# Substitutions in a nanobody modelled against flagellar FliJ

Target, the flagellar protein FliJ from Campylobacterales: MIKKLFNLKKSQTDQKLMFKAELLNSISLFEEQIDDLKRNINTTSVDRHGAISDFMILEIHKDSLRREAKKLESQKNFLLSKLTKVNLEIVQLQKEAEQYDYLLKEEKKELYKKLLLAEEEQASEFIQSRYITG

Starting nanobody (VHH): QLQLQESGPGLVKPSETLSLTCTVSGGHSNLFIFQWGWIRQPPGKGLEWIGHIFAGRIPNYEPSLENRVTISVDTSKNQFSLKLSSVTAADTAVYYCARMRFFGRFDHRGQGTLVTVSS

Structure prediction before any mutation:
């Protein structure tokens, strides 16, 4: 019973760790794309001799990139929220597994005590039997 | 290994709705973490991005198709779907489901399914 519960918690923890790894991978991809967009915004320019309409077209393009970056930031923040929740779940599962592990160790201690008592009874009976038959 | 499999009718009448389903299996197949979407290849043309959905909740569609496209997710079956309404012969293409990156790019796709729009 207790060992099955311990193994279940370990399996659940492993599944959450795999999910966390996928989250971190996706978050990294969003971070890379956001950084690329920010670099594009900062390096885009017009020639000093450009017309006012060229400047206005550039600003429209930069605003489009800013909107895209903001959208990706929102999506990344959603993944970060899931990451926070998964981290809490992993901690809770690990605490539960530690509780079951403790109970398993206590169970082993009690069995060992029973074996020592049984060995003492057998040794006592052996000594007494030798005196009776002796 | 990630696997994507398209399913749905291969023949659709004009003005009706094209409906396809993608079943996702294997590693890194979580519909809530990655972007999942649809691309198509009309006869004699290149690949066209139709749209995708992020985390099962935020769709992005090609602007010219936006008013006719719906992409949705069924997490219980690990599937996502495409509905394209009011089809015409111009919608005849090989349709692929895919795990999408950014700007219409993808890193994994299915084998594709031909959908013909004809009377």
């Amino acid at each position: 019973m207790i060992k099955k519960l311990f193994n279940l918690k370990k399996s659940q923890t492993d599944q959450k760790l795999m999910f966390k790894a996928e989250l971190l991978n996706s978050i990294s991809l969003f971070e890379e794309q956001i950084d690329d967009l920010k670099r594009n915004i900062n390096t885009t320019s017009v020639d000093r001799h450009g017309a006012i309409s060229d400047f206005m077209i550039l600003e429209i393009h930069k605003d489009s990139l800013r909107r895209e970056a903001k959208k990706l930031e929102s999506q990344k923040n959603f993944l970060l929220s899931k990451l926070t929740k998964v981290n809490l779940e992993i901690v809770q599962l690990q605490k539960e597994a530690e509780q079951y592990d403790y109970l398993l160790k206590e169970e082993k201690k009690e069995l060992y005590k029973k074996l020592l008592l049984a060995e003492e009874e057998q040794a006592s009976e052996f000594i007494q039997s030798r005196y009776i038959t002796g | 290994q990630l696997q994507l499999q398209e399913s749905g009718p291969g023949l659709v009448k004009p003005s009706e709705t094209l409906s396809l389903t993608c079943t996702v299996s294997g590693g890194h197949s979580n519909l809530f973490i990655f972007q999942w979407g649809w691309i198509r290849q009309p006869p004699g043309k290149g690949l066209e991005w139709i749209g995708h959905i992020f985390a099962g909740r935020i769709p992005n569609y090609e602007p010219s198709l936006e008013n006719r496209v719906t992409i949705s997710v069924d997490t219980s079956k690990n599937q996502f779907s495409l509905k394209l309404s009011s089809v015409t012969a111009a919608d005849t293409a090989v349709y692929y489901c895919a795990r999408m990156r950014f700007f219409g790019r993808f890193d994994h796709r299915g084998q594709g399914t031909l959908v013909t729009v004809s009377s």

The site lay on two helical stretches of FliJ, F19 to N40 and E68 to K82. It mixed hydrophobic side chains, including F19, L29, F30 and F78, with polar and charged ones, including E22, Q33, D36, E68 and K71. The starting nanobody met it through I33 and F34 in CDR1, F54, A55, R57 and N60 in CDR2, and R101, F102 and F103 in CDR3. Numbering is sequential along each chain and follows no antibody scheme.

All structures and outcomes were computed, and none was tested experimentally. Each step made one substitution in the running best, initially the starting nanobody, and was compared with it.

## 1. I33S

I33S, in CDR1, came out behind in the prediction and was dropped. The isoleucine had rested against target F19, E22 and L23, with a backbone hydrogen bond to S26. The serine variant could not be placed reliably on FliJ, so its contacts were unknown. A small polar side chain was probably a poor cover for this largely hydrophobic patch.

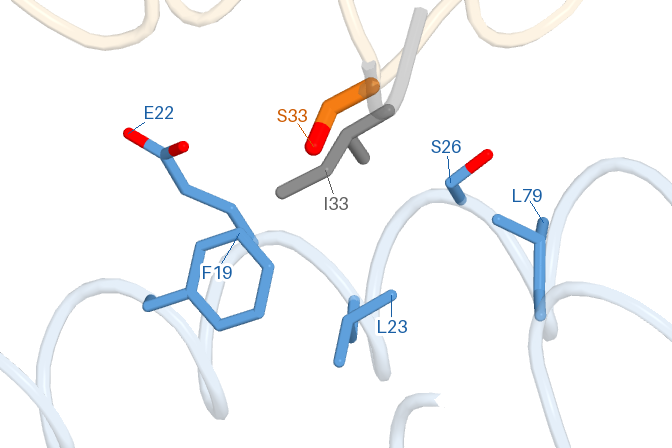
I33S laid onto the earlier pose near target F19, E22, L23 and S26, with the old side chain gray, the new one orange and target residues blue. Here and below, any dashes link polar atoms that lie close in one sampled model; the text counts only contacts that most of the models share.

## 2. R101S

The CDR3 substitution R101S also fell behind the starting nanobody in the prediction. The arginine had lain against target L29, whereas serine left the arrangement of the complex uncertain. Arginine has a long hydrocarbon stem beneath its charged tip, and serine may have been too short to replace that packing surface.

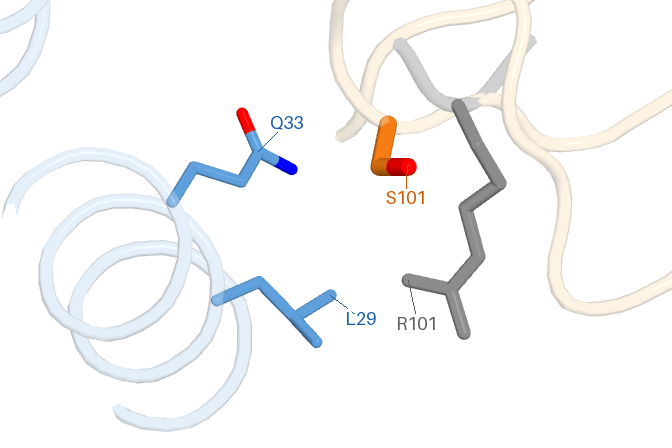
R101S beside target L29 and Q33.

## 3. F54Y

With F54Y in CDR2, the nanobody came out behind in the prediction, and the start remained the running best. The phenylalanine had sat among target F30, Q75, F78 and L79, spanning both helical stretches. No dependable pose emerged for tyrosine. Its added hydroxyl may have been hard to accommodate in these mostly nonpolar surroundings.

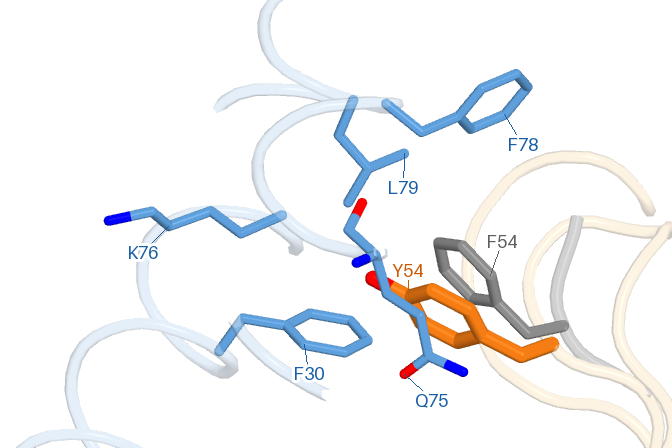
F54Y laid onto the earlier pose, with target F30, Q75, K76, F78 and L79.

## 4. F102R

F102R, in CDR3, came out far ahead in the prediction and became the running best. The phenylalanine had packed against target L29, F30, Q33 and L72. Arginine lay along target Q33, L37, E68 and L72, hydrogen-bonded to Q33, and formed salt bridges with D36 and E68. It appeared well suited to the spot, offering a stem to the leucines and a positive tip to the acidic residues.

Contacts also appeared elsewhere and may have contributed: binder F34 met target L29, binder Q35 met target F30, and binder R101 met target Q33. Binder F103 lost its packing against target Q33.

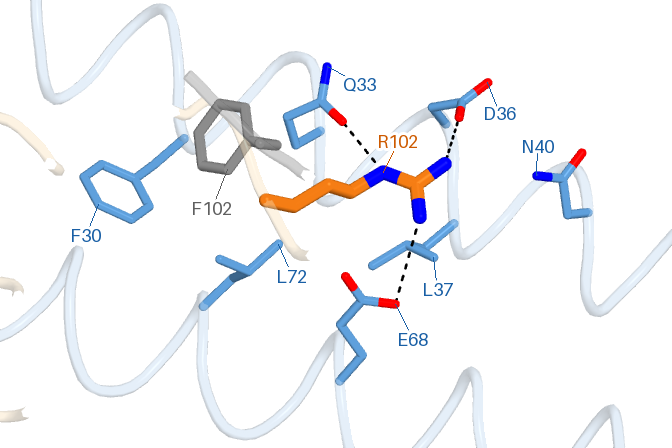
F102R among target F30, Q33, D36, L37, E68 and L72.

## 5. R102T

R102T finished behind the new running best in the prediction, so arginine stayed. Threonine made a backbone hydrogen bond to target Q33 and a hydrogen bond to E68, but lacked the salt bridges and the packing against L37 and L72. Next door, binder F103 gained contact with target L37 and lost a backbone hydrogen bond to E68. The bonds of a short neutral residue apparently did not make up for the reach and charge of arginine.

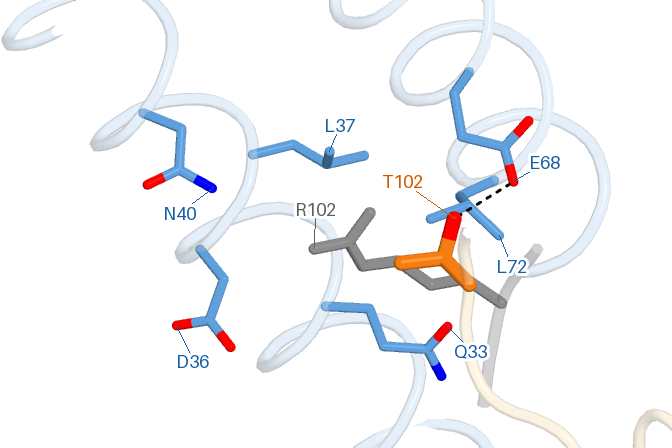
R102T with target Q33, D36, L37, E68 and L72.

## 6. Q35F

The prediction put Q35F, in CDR1, far behind, and it was discarded. The glutamine had packed against target F30, and the variant had no trustworthy placement. Although an aromatic ring can pair well with another, this one may have been too bulky for the space, or the glutamine's polar amide may have mattered.

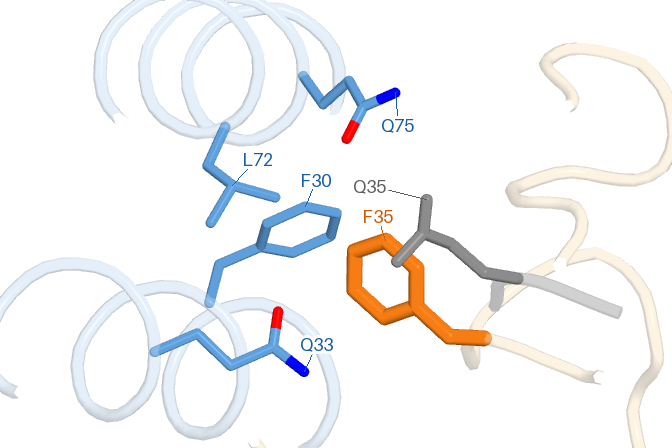
Q35F near target F30, Q33, L72 and Q75.

## 7. F103R

F103R, in CDR3, came out ahead in the prediction and was carried forward with F102R. The phenylalanine had leaned on target E68 and made a backbone hydrogen bond to it. Arginine kept only the hydrogen bond, and binder H28 lost contact with target E22, so the contacts did not explain the gain. A positive side chain may have suited the acidic neighbourhood, although it formed no salt bridge.

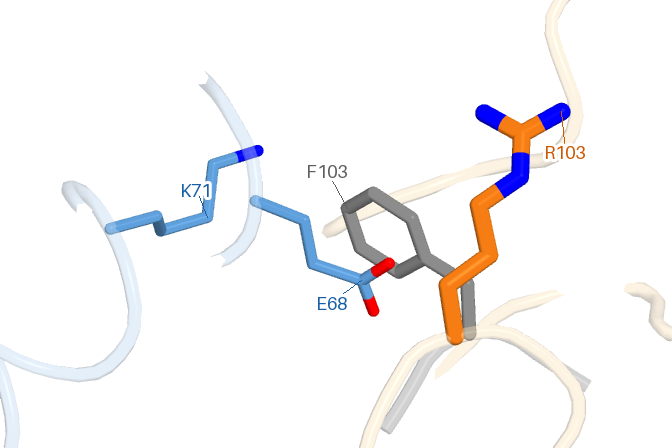
F103R beside target E68 and K71.

## 8. R102P

R102P landed far behind in the prediction and was not kept. It removed the arginine that had hydrogen-bonded to target Q33 and paired with D36 and E68, and the resulting complex could not be modelled with confidence. Proline offers neither charge nor reach, and its ring restricts the backbone, which might also have distorted CDR3.

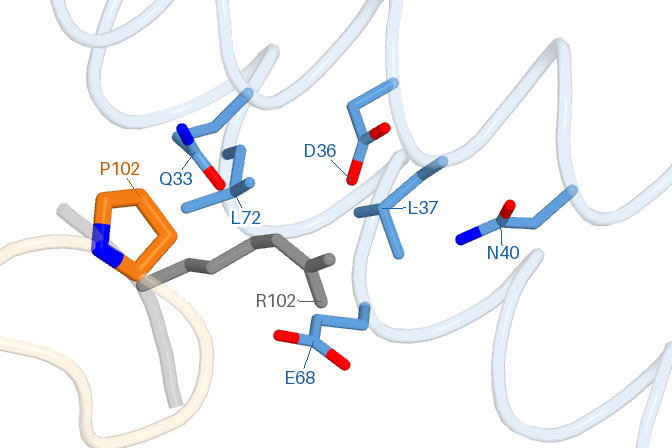
R102P with target Q33, D36, L37, E68 and L72.

## 9. N30D

In the prediction, the CDR1 substitution N30D came out far behind, and asparagine was retained. The asparagine had made a backbone hydrogen bond to target E22, while aspartate held no consistent contact. Hydrogen bonds were also lost from binder S29 to target E22, binder N60 to target K71, and binder R103 to target E68, although binder I33 gained contact with target L79. Repulsion between the new negative charge and target E22 plausibly unsettled CDR1, with effects across the interface.

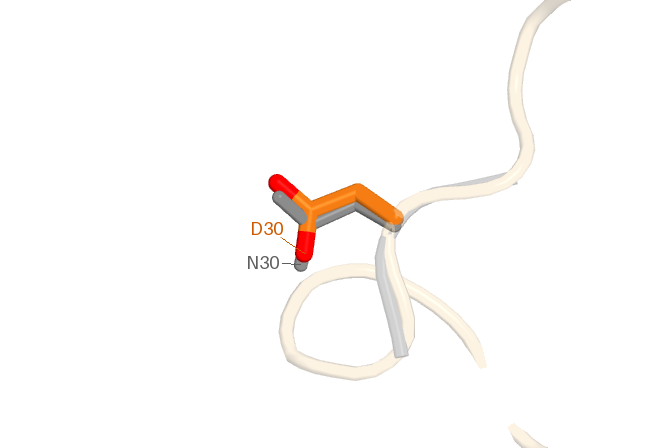
N30D with the old binder laid onto the new pose and no target residue near enough to be drawn.

## 10. Q35V

Q35V trailed far behind the running best in the prediction and was set aside. Valine touched target L29 where glutamine had touched F30, and the nanobody adopted a different pose. Since both a larger and a smaller hydrophobic residue had fared badly, bulk alone was an unlikely explanation. The shape or polarity of glutamine may have helped to set the nanobody's orientation.

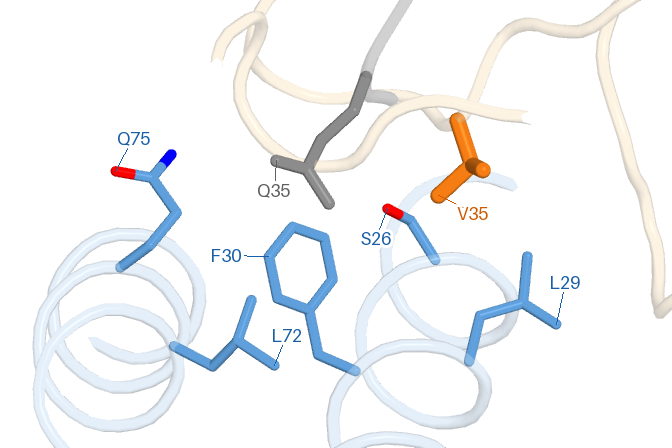
Q35V near target S26, L29, F30, L72 and Q75.

## 11. R101L

R101L moved the design ahead in the prediction and joined F102R+F103R in the running best. By this step the arginine packed against target L29 and Q33 and formed a salt bridge with E32. Leucine kept the packing and gave up the salt bridge. Together with R101S, this suggested that the position depended more on a substantial nonpolar surface than on charge.

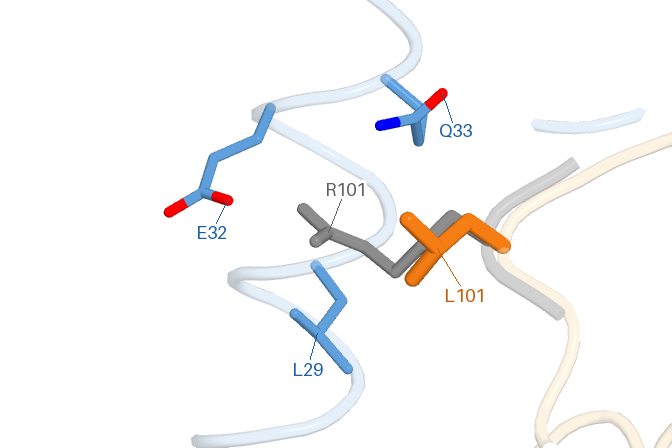
R101L beside target L29, E32 and Q33.

## 12. F54L

F54L came out far behind in the prediction, leaving phenylalanine in place. The ring had contacted target F30, Q75, F78 and L79, but the leucine variant gave no reliable pose for comparison. Hydrophobicity alone seemed insufficient here, perhaps because a branched side chain fitted poorly where a flat ring had lain.

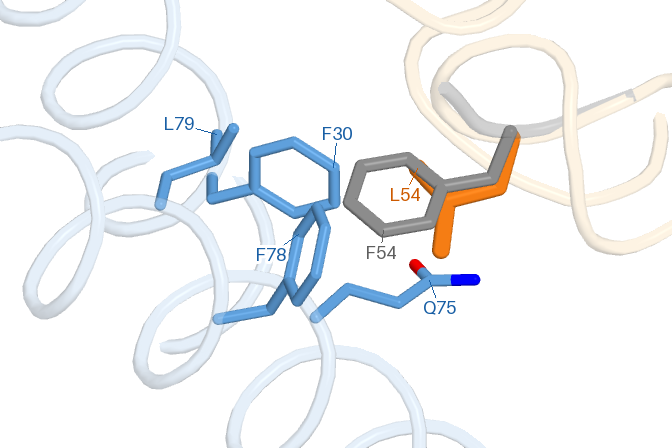
F54L laid onto the earlier pose, with target F30, Q75, F78 and L79.

## 13. N60D

N60D, in CDR2, finished about level in the prediction and was not adopted. The asparagine had only grazed target K71, whereas aspartate packed against it and formed a salt bridge. Binder R102 also picked up packing against target E68. The new charge pair brought no clear benefit, possibly because its attraction was offset by the cost of drawing charged groups away from water.

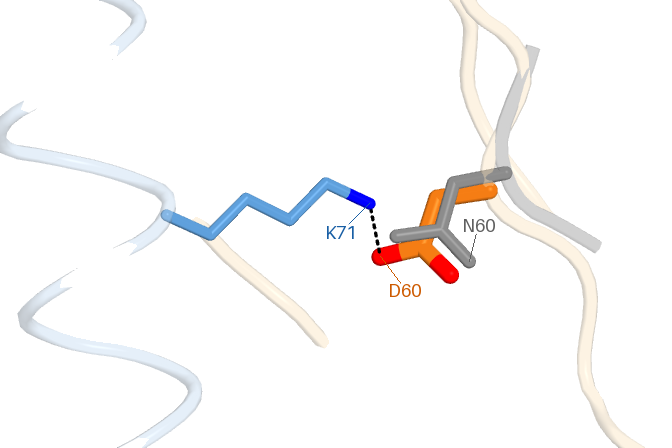
N60D beside target K71.

## 14. F54H

The prediction placed F54H behind the running best, which stayed unchanged. Histidine preserved the contacts with target Q75 and F78 but lost those with F30 and L79. Its smaller, more polar ring probably covered the hydrophobic patch less well, and no new contact compensated.

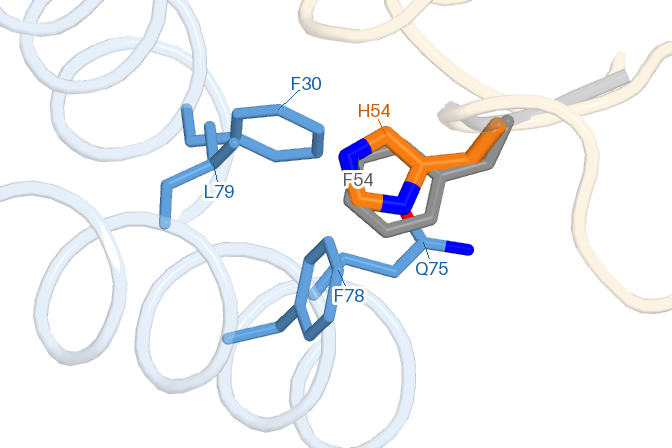
F54H among target F30, Q75, F78 and L79.

## 15. R102D

R102D fell far behind in the prediction and was rejected. In the running best, the arginine hydrogen-bonded to target Q33, packed against Q33, L37 and L72, and formed a salt bridge with D36. Aspartate kept the hydrogen bond and the L72 contact, but lost the rest and brought a negative charge close to target E68. The result supported the inference that this acidic part of FliJ favored a positive partner.

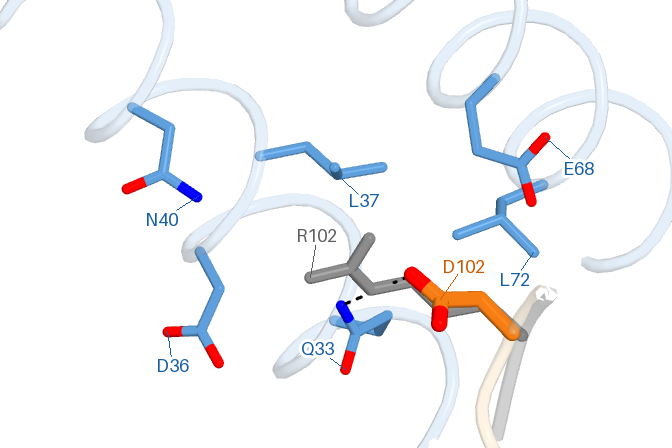
R102D with target Q33, D36, L37, E68 and L72.

## 16. F54S

F54S came out roughly even with the running best in the prediction, and phenylalanine was kept. Of the ring's partners, target F30, Q75, F78 and L79, serine touched only Q75. However, binder I33 now reached target L79, and binder A55 packed against target F30 and made a backbone hydrogen bond to Q75. A very small residue may have let its neighbours take over the patch, a compensation not seen with the larger replacements.

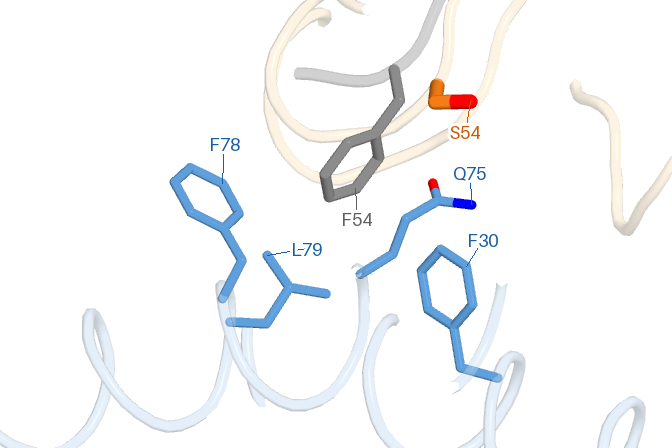
F54S among target F30, Q75, F78 and L79.

## The best design and what the predictions favored

The best design of the series carried R101L+F102R+F103R and came out far ahead of the start in the prediction. Its interface was modelled with moderate confidence.

Final sequence: QLQLQESGPGLVKPSETLSLTCTVSGGHSNLFIFQWGWIRQPPGKGLEWIGHIFAGRIPNYEPSLENRVTISVDTSKNQFSLKLSSVTAADTAVYYCARMLRRGRFDHRGQGTLVTVSS

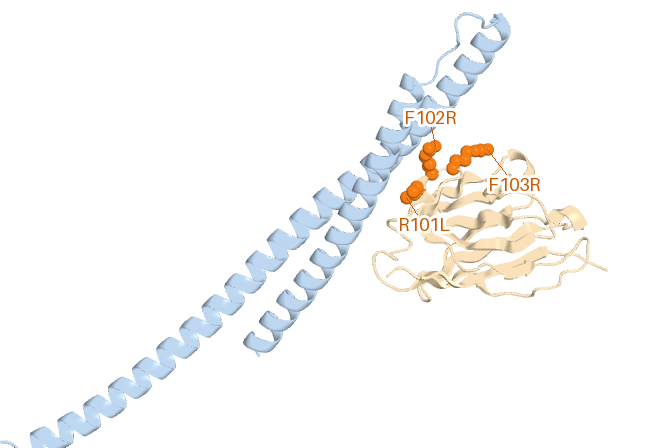
The whole final complex, with FliJ pale blue, the nanobody pale orange and the side chains of R101L+F102R+F103R as orange spheres.

In CDR3, the predictions favored positive charge facing the acidic end of the site. Arginine at binder position 102 gave the largest gain, combining packing with a hydrogen bond to target Q33 and a salt bridge to D36, which binder R105 also engaged. Phenylalanine, threonine, proline and aspartate all did worse at 102. Arginine was also preferred to phenylalanine at 103, near target E68. At 101, facing target L29 and Q33, leucine did better than arginine, and arginine better than serine.

In CDR1, they favored hydrophobic isoleucine at binder position 33 against target F19 and L23, neutral asparagine at 30 beside target E22, and glutamine at 35 against target F30. In CDR2, phenylalanine at 54 suited the patch around target F30, F78 and L79. Only serine matched it, apparently with help from neighbouring residues, and a salt bridge from binder position 60 added no clear advantage.

The predictions argued against negative charge at binder positions 30 and 102, serine at 33 or 101, phenylalanine or valine at 35, and tyrosine, histidine or leucine at 54, however conservative those last exchanges looked.